The target is the PCMH-type FAD-binding domain of the FAD-linked oxidoreductase easE from Claviceps fusiformis.

Target sequence: HQGRIPLYSAIVESTSDIQSCVKFANHHNLRLVIKNSGHDTAGRSSAPHSFQISTSSLKTISLHENFVPRGSTTGHGPAVTLGAGVMQWEVYAHGVKNAYTILGGECPTVGAVGAFLQGGGVSSIKSFTKGLAVDNVLEFQVVTSNADLVTANENENQDLFWALRGGGGGTFGFVAQATIRVFPD

Starting antibody Fv, numbered sequentially along each chain (H: marks heavy, L: light, and target residues have no prefix): VH: QVQLQQSGPGLVKPSQTLSLTCGISGDLKSAAIFKLNWLRQSPSRGLEWLGRTLPDLDDTNDYAVSMKSRITINPDTSRNQFSLQLNSVTPEDTAVYYCARRGLSMPGSPAGSRVVWGRGTLVTVSS VL: QSVLTQPPSASGTPGQRVTISCSGSSSYTENDFVNWYQQVPGKPPKLLIYYNYNRPSGVSDRFSGSKSGTSASLAISGLQSEDEADYYCEAFDSSHNATVFGGGTKLTVL

Predicted starting complex, target first:
């Protein structure tokens, strides 16, 4: 990587794609940069040694009548699992259609479910977990800096779960999904 | 210039396992991430995606819902190839089978812009 | 799982513009990407359009894609005899991590 490093880009369609991108970035010493907006072109990053990952295709919204976090037998009531590319307005629209409400924080976009870059990159997780919405997060699916997929909730990876809910700073990994409590209308 | 070369028997008896192999050759020095796919095509079902693997990760296979109980895709990175096994075949599995490689990331290119297909292999399931 | 619906056939005369539609079921969101493939008889499919609008290098600008809601279209302007082929749309079903193809459209150049 002498002198010039070309910008790499990917549009991820699954958590496995995210894992591959993390492994690739580690192998090539690239800084991961998460792109959540729908407007961008490959090669626009000004950062040298960057790998831009678009989450715009990770748009699943799955409604659960009674969500059971991994490692639990207890239901936690109605919840919705959100992919990393889901925007806050999309959750609100889904809630209108399906007769539920989410309690929002100050986060302007839920599509920032977030990712952290190994080596000091930028993550949008801060936007998602700000304010009162964090108390309603039941579970995260996280791709770690080692490219491992882990579940973080009250039962598994509890330190990571606490950190993602605003308990600490630093590099946590790529939050690929989050499950949040919803309130029927 | 990447090329995909398919091999395997063209005739399989009902209830047996269909096995195909796809070899990848050509200019492989580009730094990139690729997904490896199997598909098939028949007059009755048209073009049908069967499954894919990300060869650089263990246990990363995704399969069509209709195929999950019968299908296995195995990458073999040491030989630059990947295989399809479809168990318990019936005459309805008669089709032209394709392997395909799709880019996930590429230097200087938009993701998903590079797709290479094999030539196809007709597999007939008959007694 | 999800079904992508295409007309089974389309036709036009040389020089005309032809549009082929691809309609998704309620399983797709407005943000799902649609790809288009051309298949000449006896050959594997060839990518024409990826992520709704983009052309790979080497694909004529006579081919263009568009998308509105759960419906996508492939347009072919300046129709030529070599455009006679089958055309397939493809989308990703994020609910099942699966690729789905439309039934195909046979284009005849009259």

All structures and outcomes here come from a structural model, so they are plausible predictions that no experiment has checked.

## Step 1: H:33 and H:105

With H:I33->L and H:S105->A, predicted affinity rises. In CDR-H1, isoleucine lies against S20, C21 and F24 of a target helix and against the strand residue F51; leucine keeps S20 and F24. In CDR-H3, alanine meets F51 just as serine does, and the neighbouring H:L104 gains C21. Shedding a hydroxyl beside an aromatic ring may help, but neither edit can be credited alone. Both enter the running best.

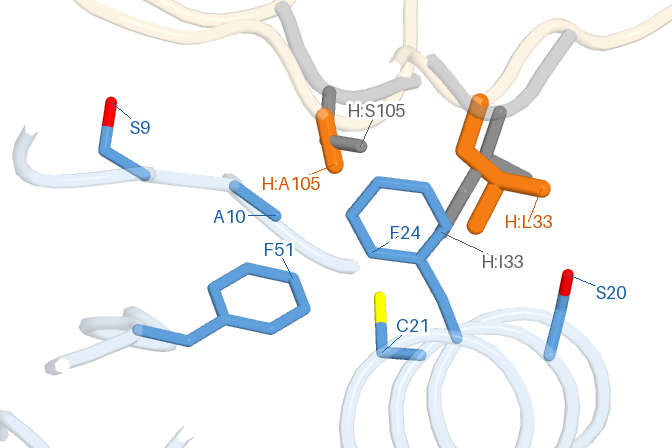
H:I33->L and H:S105->A near S20, C21, F24 and F51, with old side chains gray, new ones orange and target residues blue. The close-ups each come from a single predicted structure, whose polar contacts are dashed; only those that persist from model to model count as bonds in the text.

## Step 2: H:33 and L:28

H:L33->D and L:Y28->Q send computed binding sharply down. The model cannot place this variant reliably on the target. L:Y28, in CDR-L1, has no lasting contact to lose, so suspicion falls on H:33, where a carboxylate next to F24 would probably give up water without gaining a partner. Neither edit is kept.

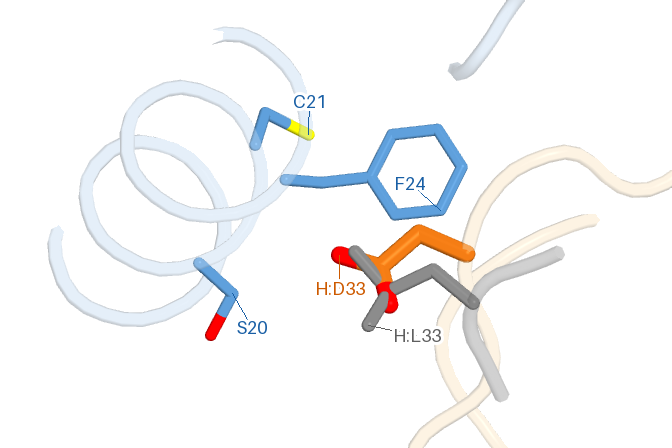
H:L33->D beside S20, C21 and F24.

## Step 3: L:28 and L:51

After L:Y28->G and L:Y51->Q, predicted binding is reduced. L:28 stays clear of the target, and glutamine at L:51 in CDR-L2 still rests on I11, while H:A31 picks up F24. The contacts do not explain the drop, though a flexible amide may cover I11 less well than a ring. The running best stands.

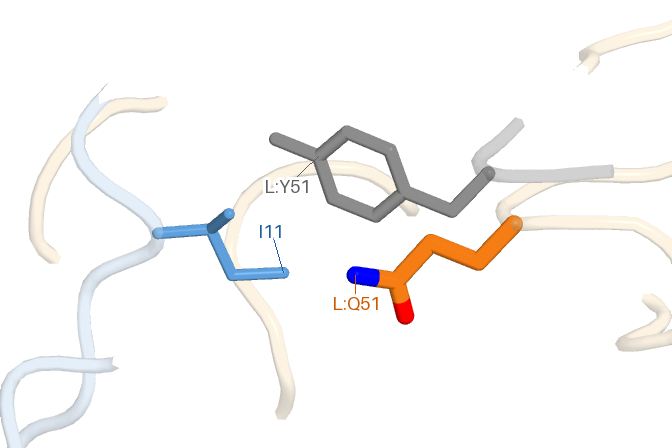
L:Y51->Q next to I11.

## Step 4: H:33 and H:56

The variant with H:L33->F and H:D56->S is far inferior by the score. Phenylalanine reaches C21, F24 and F51 but leaves S20, and H:L104 loses C21. In CDR-H2, serine gives up the aspartate's hydrogen bond to S20. Crowding by the ring or the missing bond could be responsible, and both edits are dropped.

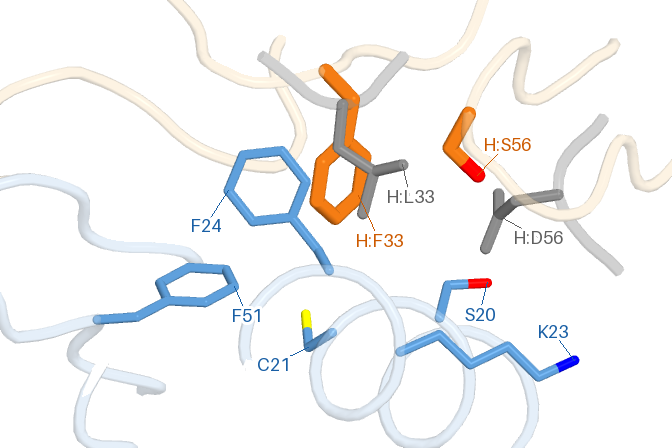
H:L33->F and H:D56->S with S20, C21, K23, F24 and F51.

## Step 5: L:33 and L:94

L:F33->Y with L:S94->N leaves predicted binding essentially unchanged. Tyrosine in CDR-L1 keeps the contact with S57 and adds E13. Asparagine in CDR-L3 hydrogen-bonds to T60 as serine does. These target loops seem to tolerate substitutes with similar chemistry, but the pair is not carried forward.

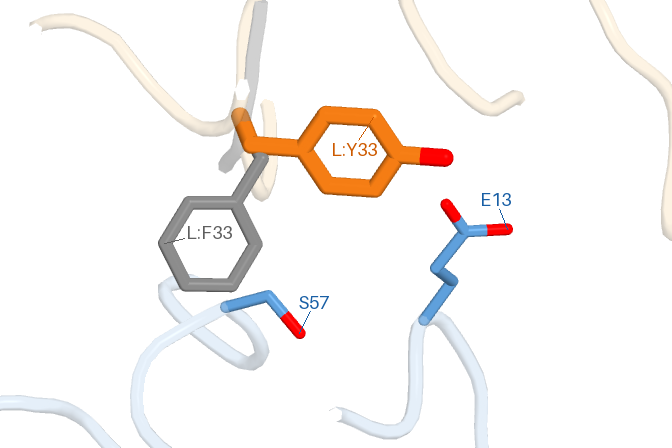
L:F33->Y near E13 and S57, with the old binder laid onto the new pose.

## Step 6: H:33 and L:28

Predicted affinity falls steeply with H:L33->N and L:Y28->F. No dependable pose emerges. The light-chain edit only removes a hydroxyl from a residue without a stable target contact, which again points to H:33. Asparagine is neutral and close to leucine in size, so polarity itself appears to be unwelcome beside F24. Leucine stays, as does L:Y28.

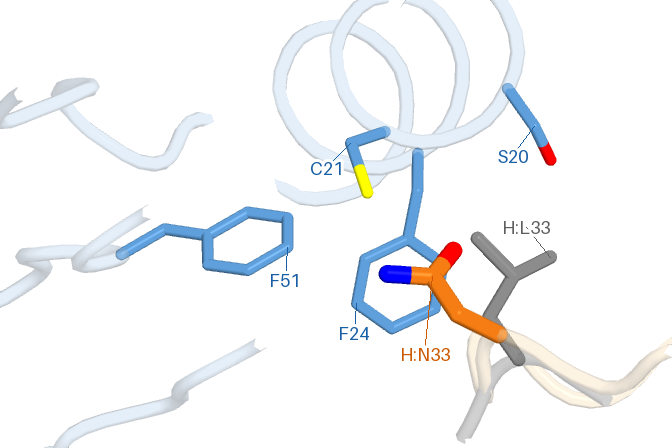
H:L33->N near S20, C21, F24 and F51, with the variant laid onto the earlier design's pose.

## Step 7: H:32 and L:51

When H:A32->L joins L:Y51->R, computed binding goes far down. Alanine only grazes F24, whereas leucine lies on Y8. Arginine keeps I11 and forms a salt bridge with E13, but the binder shifts and H:K35 loses its own bridge to E13. H:K35 now hydrogen-bonds to S16, and H:R102 pairs with D17. New charge pairs need not help when they come at the expense of an existing arrangement. The edits are discarded.

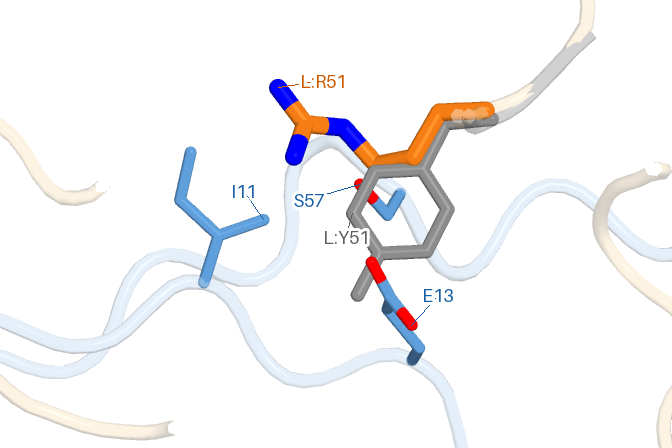
L:Y51->R with I11, E13 and S57, the old binder laid onto the new pose.

## Step 8: H:104 and L:92

With H:L104->F and L:F92->Y, computed binding goes up. Leucine in CDR-H3 touches D17 and C21; phenylalanine keeps D17, and its backbone now hydrogen-bonds to the backbone of I11. Next door, H:A105 gains A10. Since the new bond uses no side-chain atoms, the ring may act by seating the loop against the target strand.

In CDR-L3, tyrosine turns a glancing contact with E13 into proper packing, and its hydroxyl plausibly suits that acidic neighbour. The two contributions cannot be separated, and both edits join the running best.

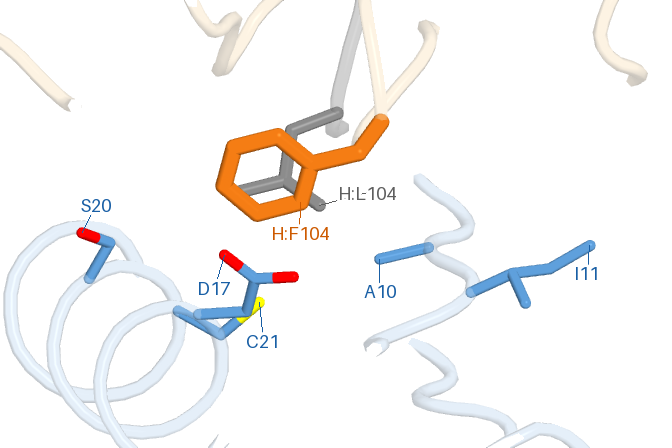
H:L104->F among A10, I11, D17, S20 and C21.

## Step 9: H:104 and L:51

Predicted binding is greatly reduced by H:F104->M and L:Y51->K. Methionine stays on D17, but the backbone bond to I11 disappears. Lysine still touches I11, yet lacks the hydrogen bond that L:Y51 makes to E13 in the running best, and its charge yields no salt bridge. H:A32 also loses Y8 and F24, and H:A105 loses A10. Flexible chains seem poor substitutes for these rings, which both remain.

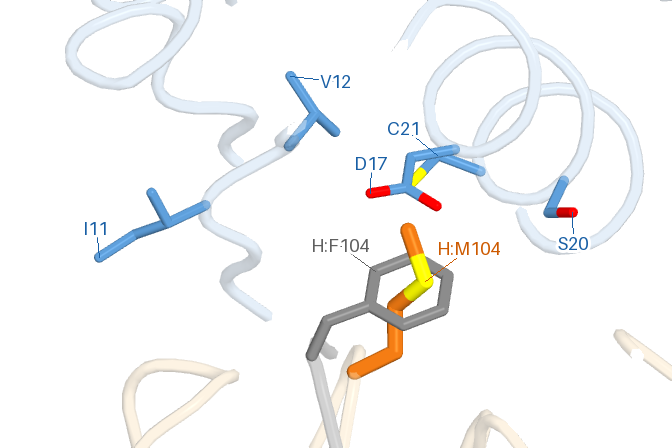
H:F104->M with I11, D17, S20 and C21.

## Step 10: H:33 and L:51

H:L33->F plus L:Y51->D makes predicted affinity fall a long way. The model finds no trustworthy placement. Leucine, which now spans S20, C21 and F24, gives way to the same bulky ring as in step 4, while aspartate would bring a negative charge close to E13. Either could disrupt the interface, and neither is retained.

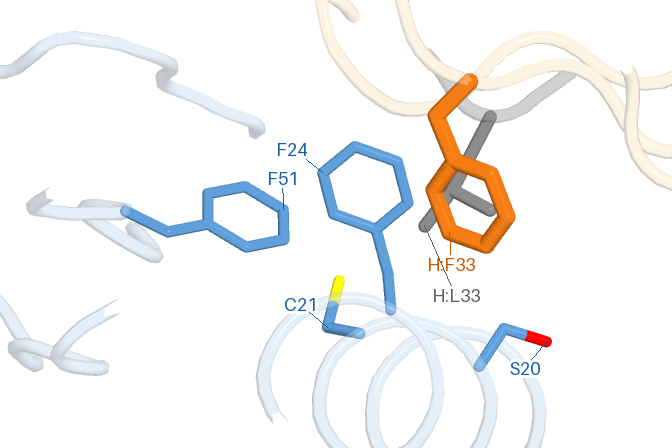
H:L33->F beside S20, C21, F24 and F51.

## Step 11: H:104 and H:107

The pair H:F104->W and H:P107->S is much inferior by the score. Tryptophan lies on S20 and C21 instead of D17, without the backbone bond to I11. Serine abandons proline's contact with Y8 and only brushes I5, L7 and S9. The binder moves, gaining some light-chain contacts but pulling H:L33 off S20 and C21, and H:L54 off S16. An oversized ring or a looser CDR-H3 could cause this. The running best is unaltered.

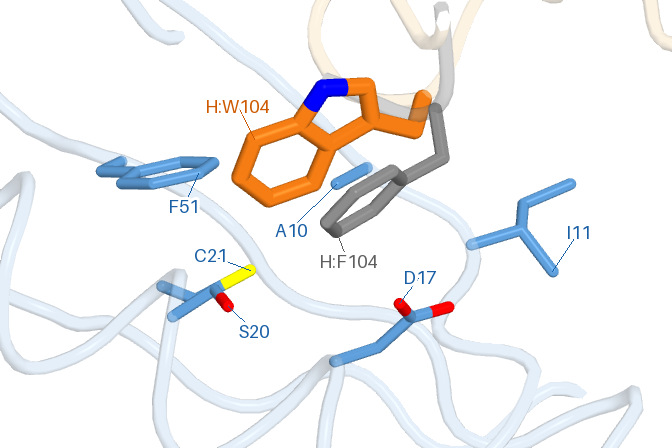
H:F104->W among A10, I11, D17, S20, C21 and F51.

## Step 12: H:102 and H:104

Computed binding goes down heavily with H:R102->P and H:F104->L. The complex has no reliable pose. Leucine at H:104 is compatible with a docked pose in earlier designs, so proline is the likelier cause. H:R102 hardly contacts E13, but proline would restrict the CDR-H3 backbone and remove a positive charge near an acidic patch. Both edits are set aside.

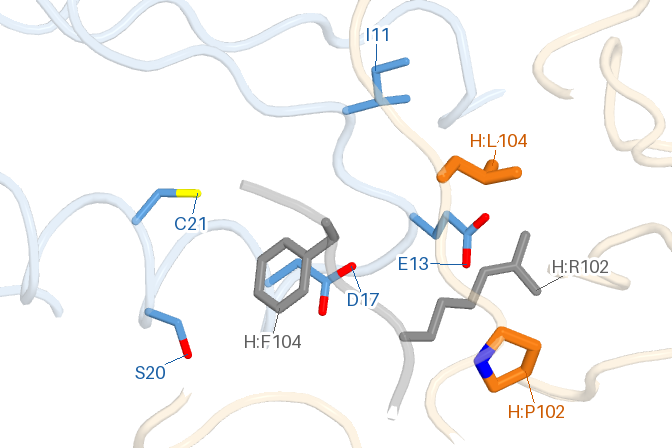
H:R102->P and H:F104->L near I11, E13 and D17, with the variant laid onto the earlier design's pose.

## Step 13: H:57 and L:92

For H:L57->Q with L:Y92->F, predicted binding is strongly reduced. Leucine in CDR-H2 sits on S16, while glutamine merely skims S16, Q19, S20 and K23. Phenylalanine at L:92 still meets E13. CDR-H1 rearranges too: H:S30 gains F24, but H:A32 loses Y8 and F24, and H:L33 loses S20. H:L57 may help steady both loops on the helix, although the missing tyrosine hydroxyl could also matter. Nothing is carried forward.

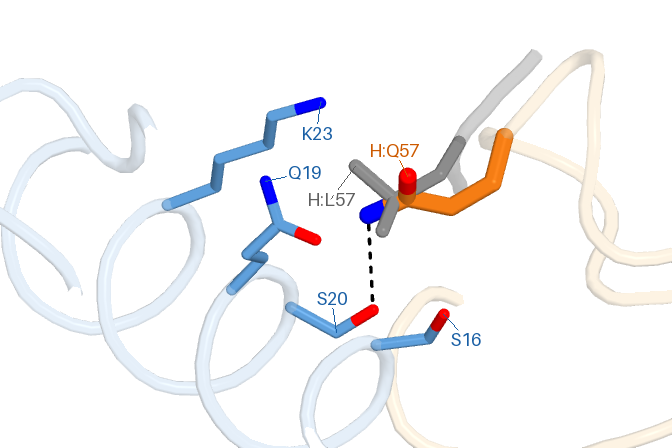
H:L57->Q along S16, Q19, S20 and K23.

## Step 14: H:57 and H:108

H:L57->N and H:G108->Y bring a large fall in predicted affinity. Asparagine makes no lasting contact with the target. Tyrosine in CDR-H3 keeps glycine's backbone bond to L7 and packs against that residue, but loses the bond to S9. CDR-H1 gives up the same contacts as in step 13, which suggests that their loss follows from replacing H:L57. The running best holds.

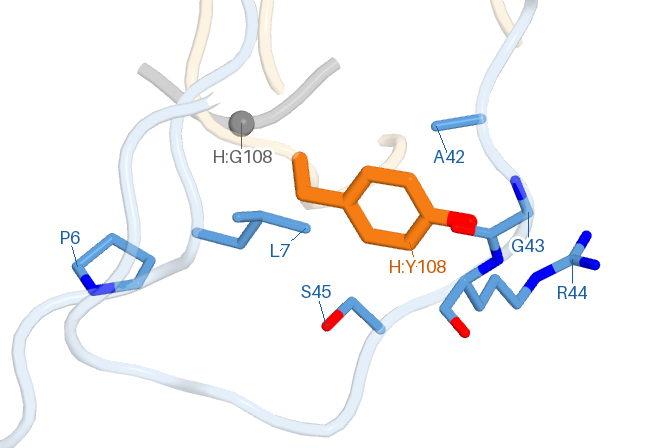
H:G108->Y near P6, L7 and A42 to S45.

## Step 15: H:54 and L:51

With H:L54->N and L:Y51->S, the design is far inferior by the score. Asparagine in CDR-H2 exchanges packing on S16 for a hydrogen bond to S20. Serine scarcely reaches I11 and makes no bond to E13. The pose shifts, H:K35 trades its E13 salt bridge for a hydrogen bond to S14, and H:A32 leaves Y8. Smaller or more polar side chains apparently fail to hold the original alignment, and neither is adopted.

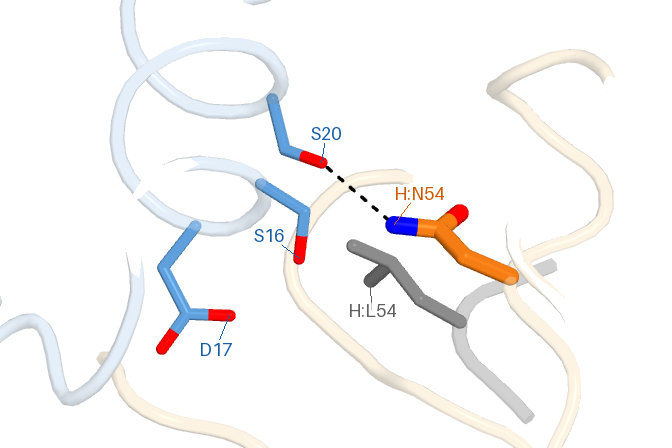
H:L54->N beside S16, D17 and S20.

## Step 16: H:104 and L:92

Predicted affinity falls drastically after H:F104->S and L:Y92->F. The model cannot settle on a pose. Phenylalanine at L:92 allows docking in other designs, so serine is the stronger suspect. Its backbone could in principle still bond to I11, but so small a side chain would probably leave a gap over D17. The running best keeps both aromatic residues as they are.

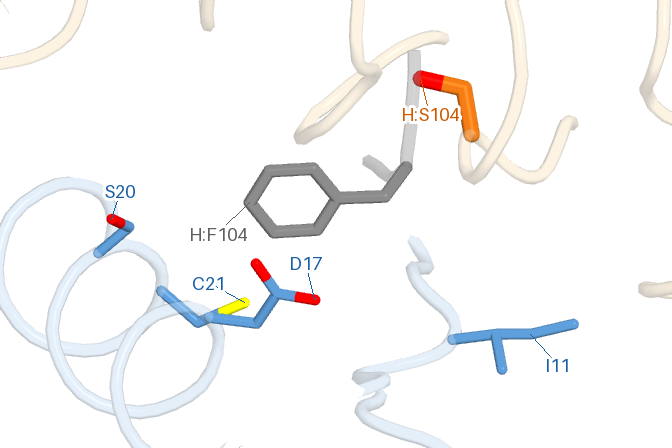
H:F104->S with I11, D17, S20 and C21.

## Step 17: H:54 and H:57

Under H:L54->H and H:L57->A, computed binding goes well down, a large loss. Both leucines cover S16. Histidine hydrogen-bonds to S20 instead, and alanine only just reaches S16. H:A32 again loses Y8 and F24, and H:L33 loses C21. As in step 15, a new hydrogen bond does not appear to repay lost nonpolar packing. These edits are also left behind.

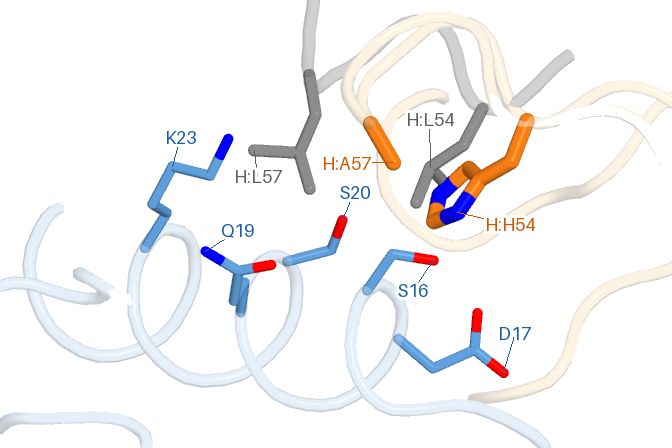
H:L54->H and H:L57->A along S16, D17, Q19, S20 and K23.

## What the target wants

The best design overall comes from step 8 and carries H:I33->L, H:S105->A, H:L104->F and L:F92->Y. Its predicted binding is greatly improved over the start, with moderate confidence in the modelled interface.

Final design: VH: QVQLQQSGPGLVKPSQTLSLTCGISGDLKSAALFKLNWLRQSPSRGLEWLGRTLPDLDDTNDYAVSMKSRITINPDTSRNQFSLQLNSVTPEDTAVYYCARRGFAMPGSPAGSRVVWGRGTLVTVSS VL: QSVLTQPPSASGTPGQRVTISCSGSSSYTENDFVNWYQQVPGKPPKLLIYYNYNRPSGVSDRFSGSKSGTSASLAISGLQSEDEADYYCEAYDSSHNATVFGGGTKLTVL

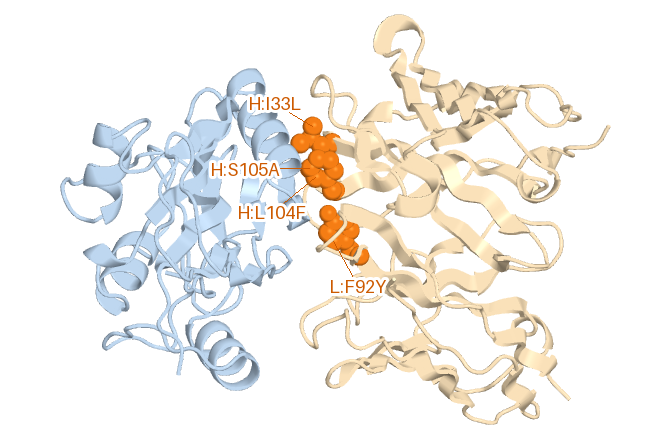
The whole final complex, with the target pale blue, the binder pale orange and side chains that differ from the start as orange spheres.

Because edits come in pairs, preferences at single positions are inferences. Along the target helix, the predictions favor medium-sized aliphatic side chains: leucine at H:33 against S20, C21 and F24, and leucines at H:54 and H:57 over S16. Although this surface includes serines, every variant with a polar replacement at these positions fares worse, as do those with phenylalanine at H:33.

From L7 to I11, they favor a CDR-H3 that bonds through its backbone, using H:F104, H:M106 and H:G108. Phenylalanine looks the best fit tried at H:104, with alanine at H:105 against A10 and F51, and proline at H:107 against Y8.

Around the acidic E13 and D17, they favor keeping the H:K35 salt bridges, with tyrosines at L:51 and L:92. The contacts of L:33 with S57 and L:94 with T60 seem more forgiving. The changes to avoid are charged or smaller residues at L:51, proline at H:102, and new polar contacts that cost existing packing or shift the pose.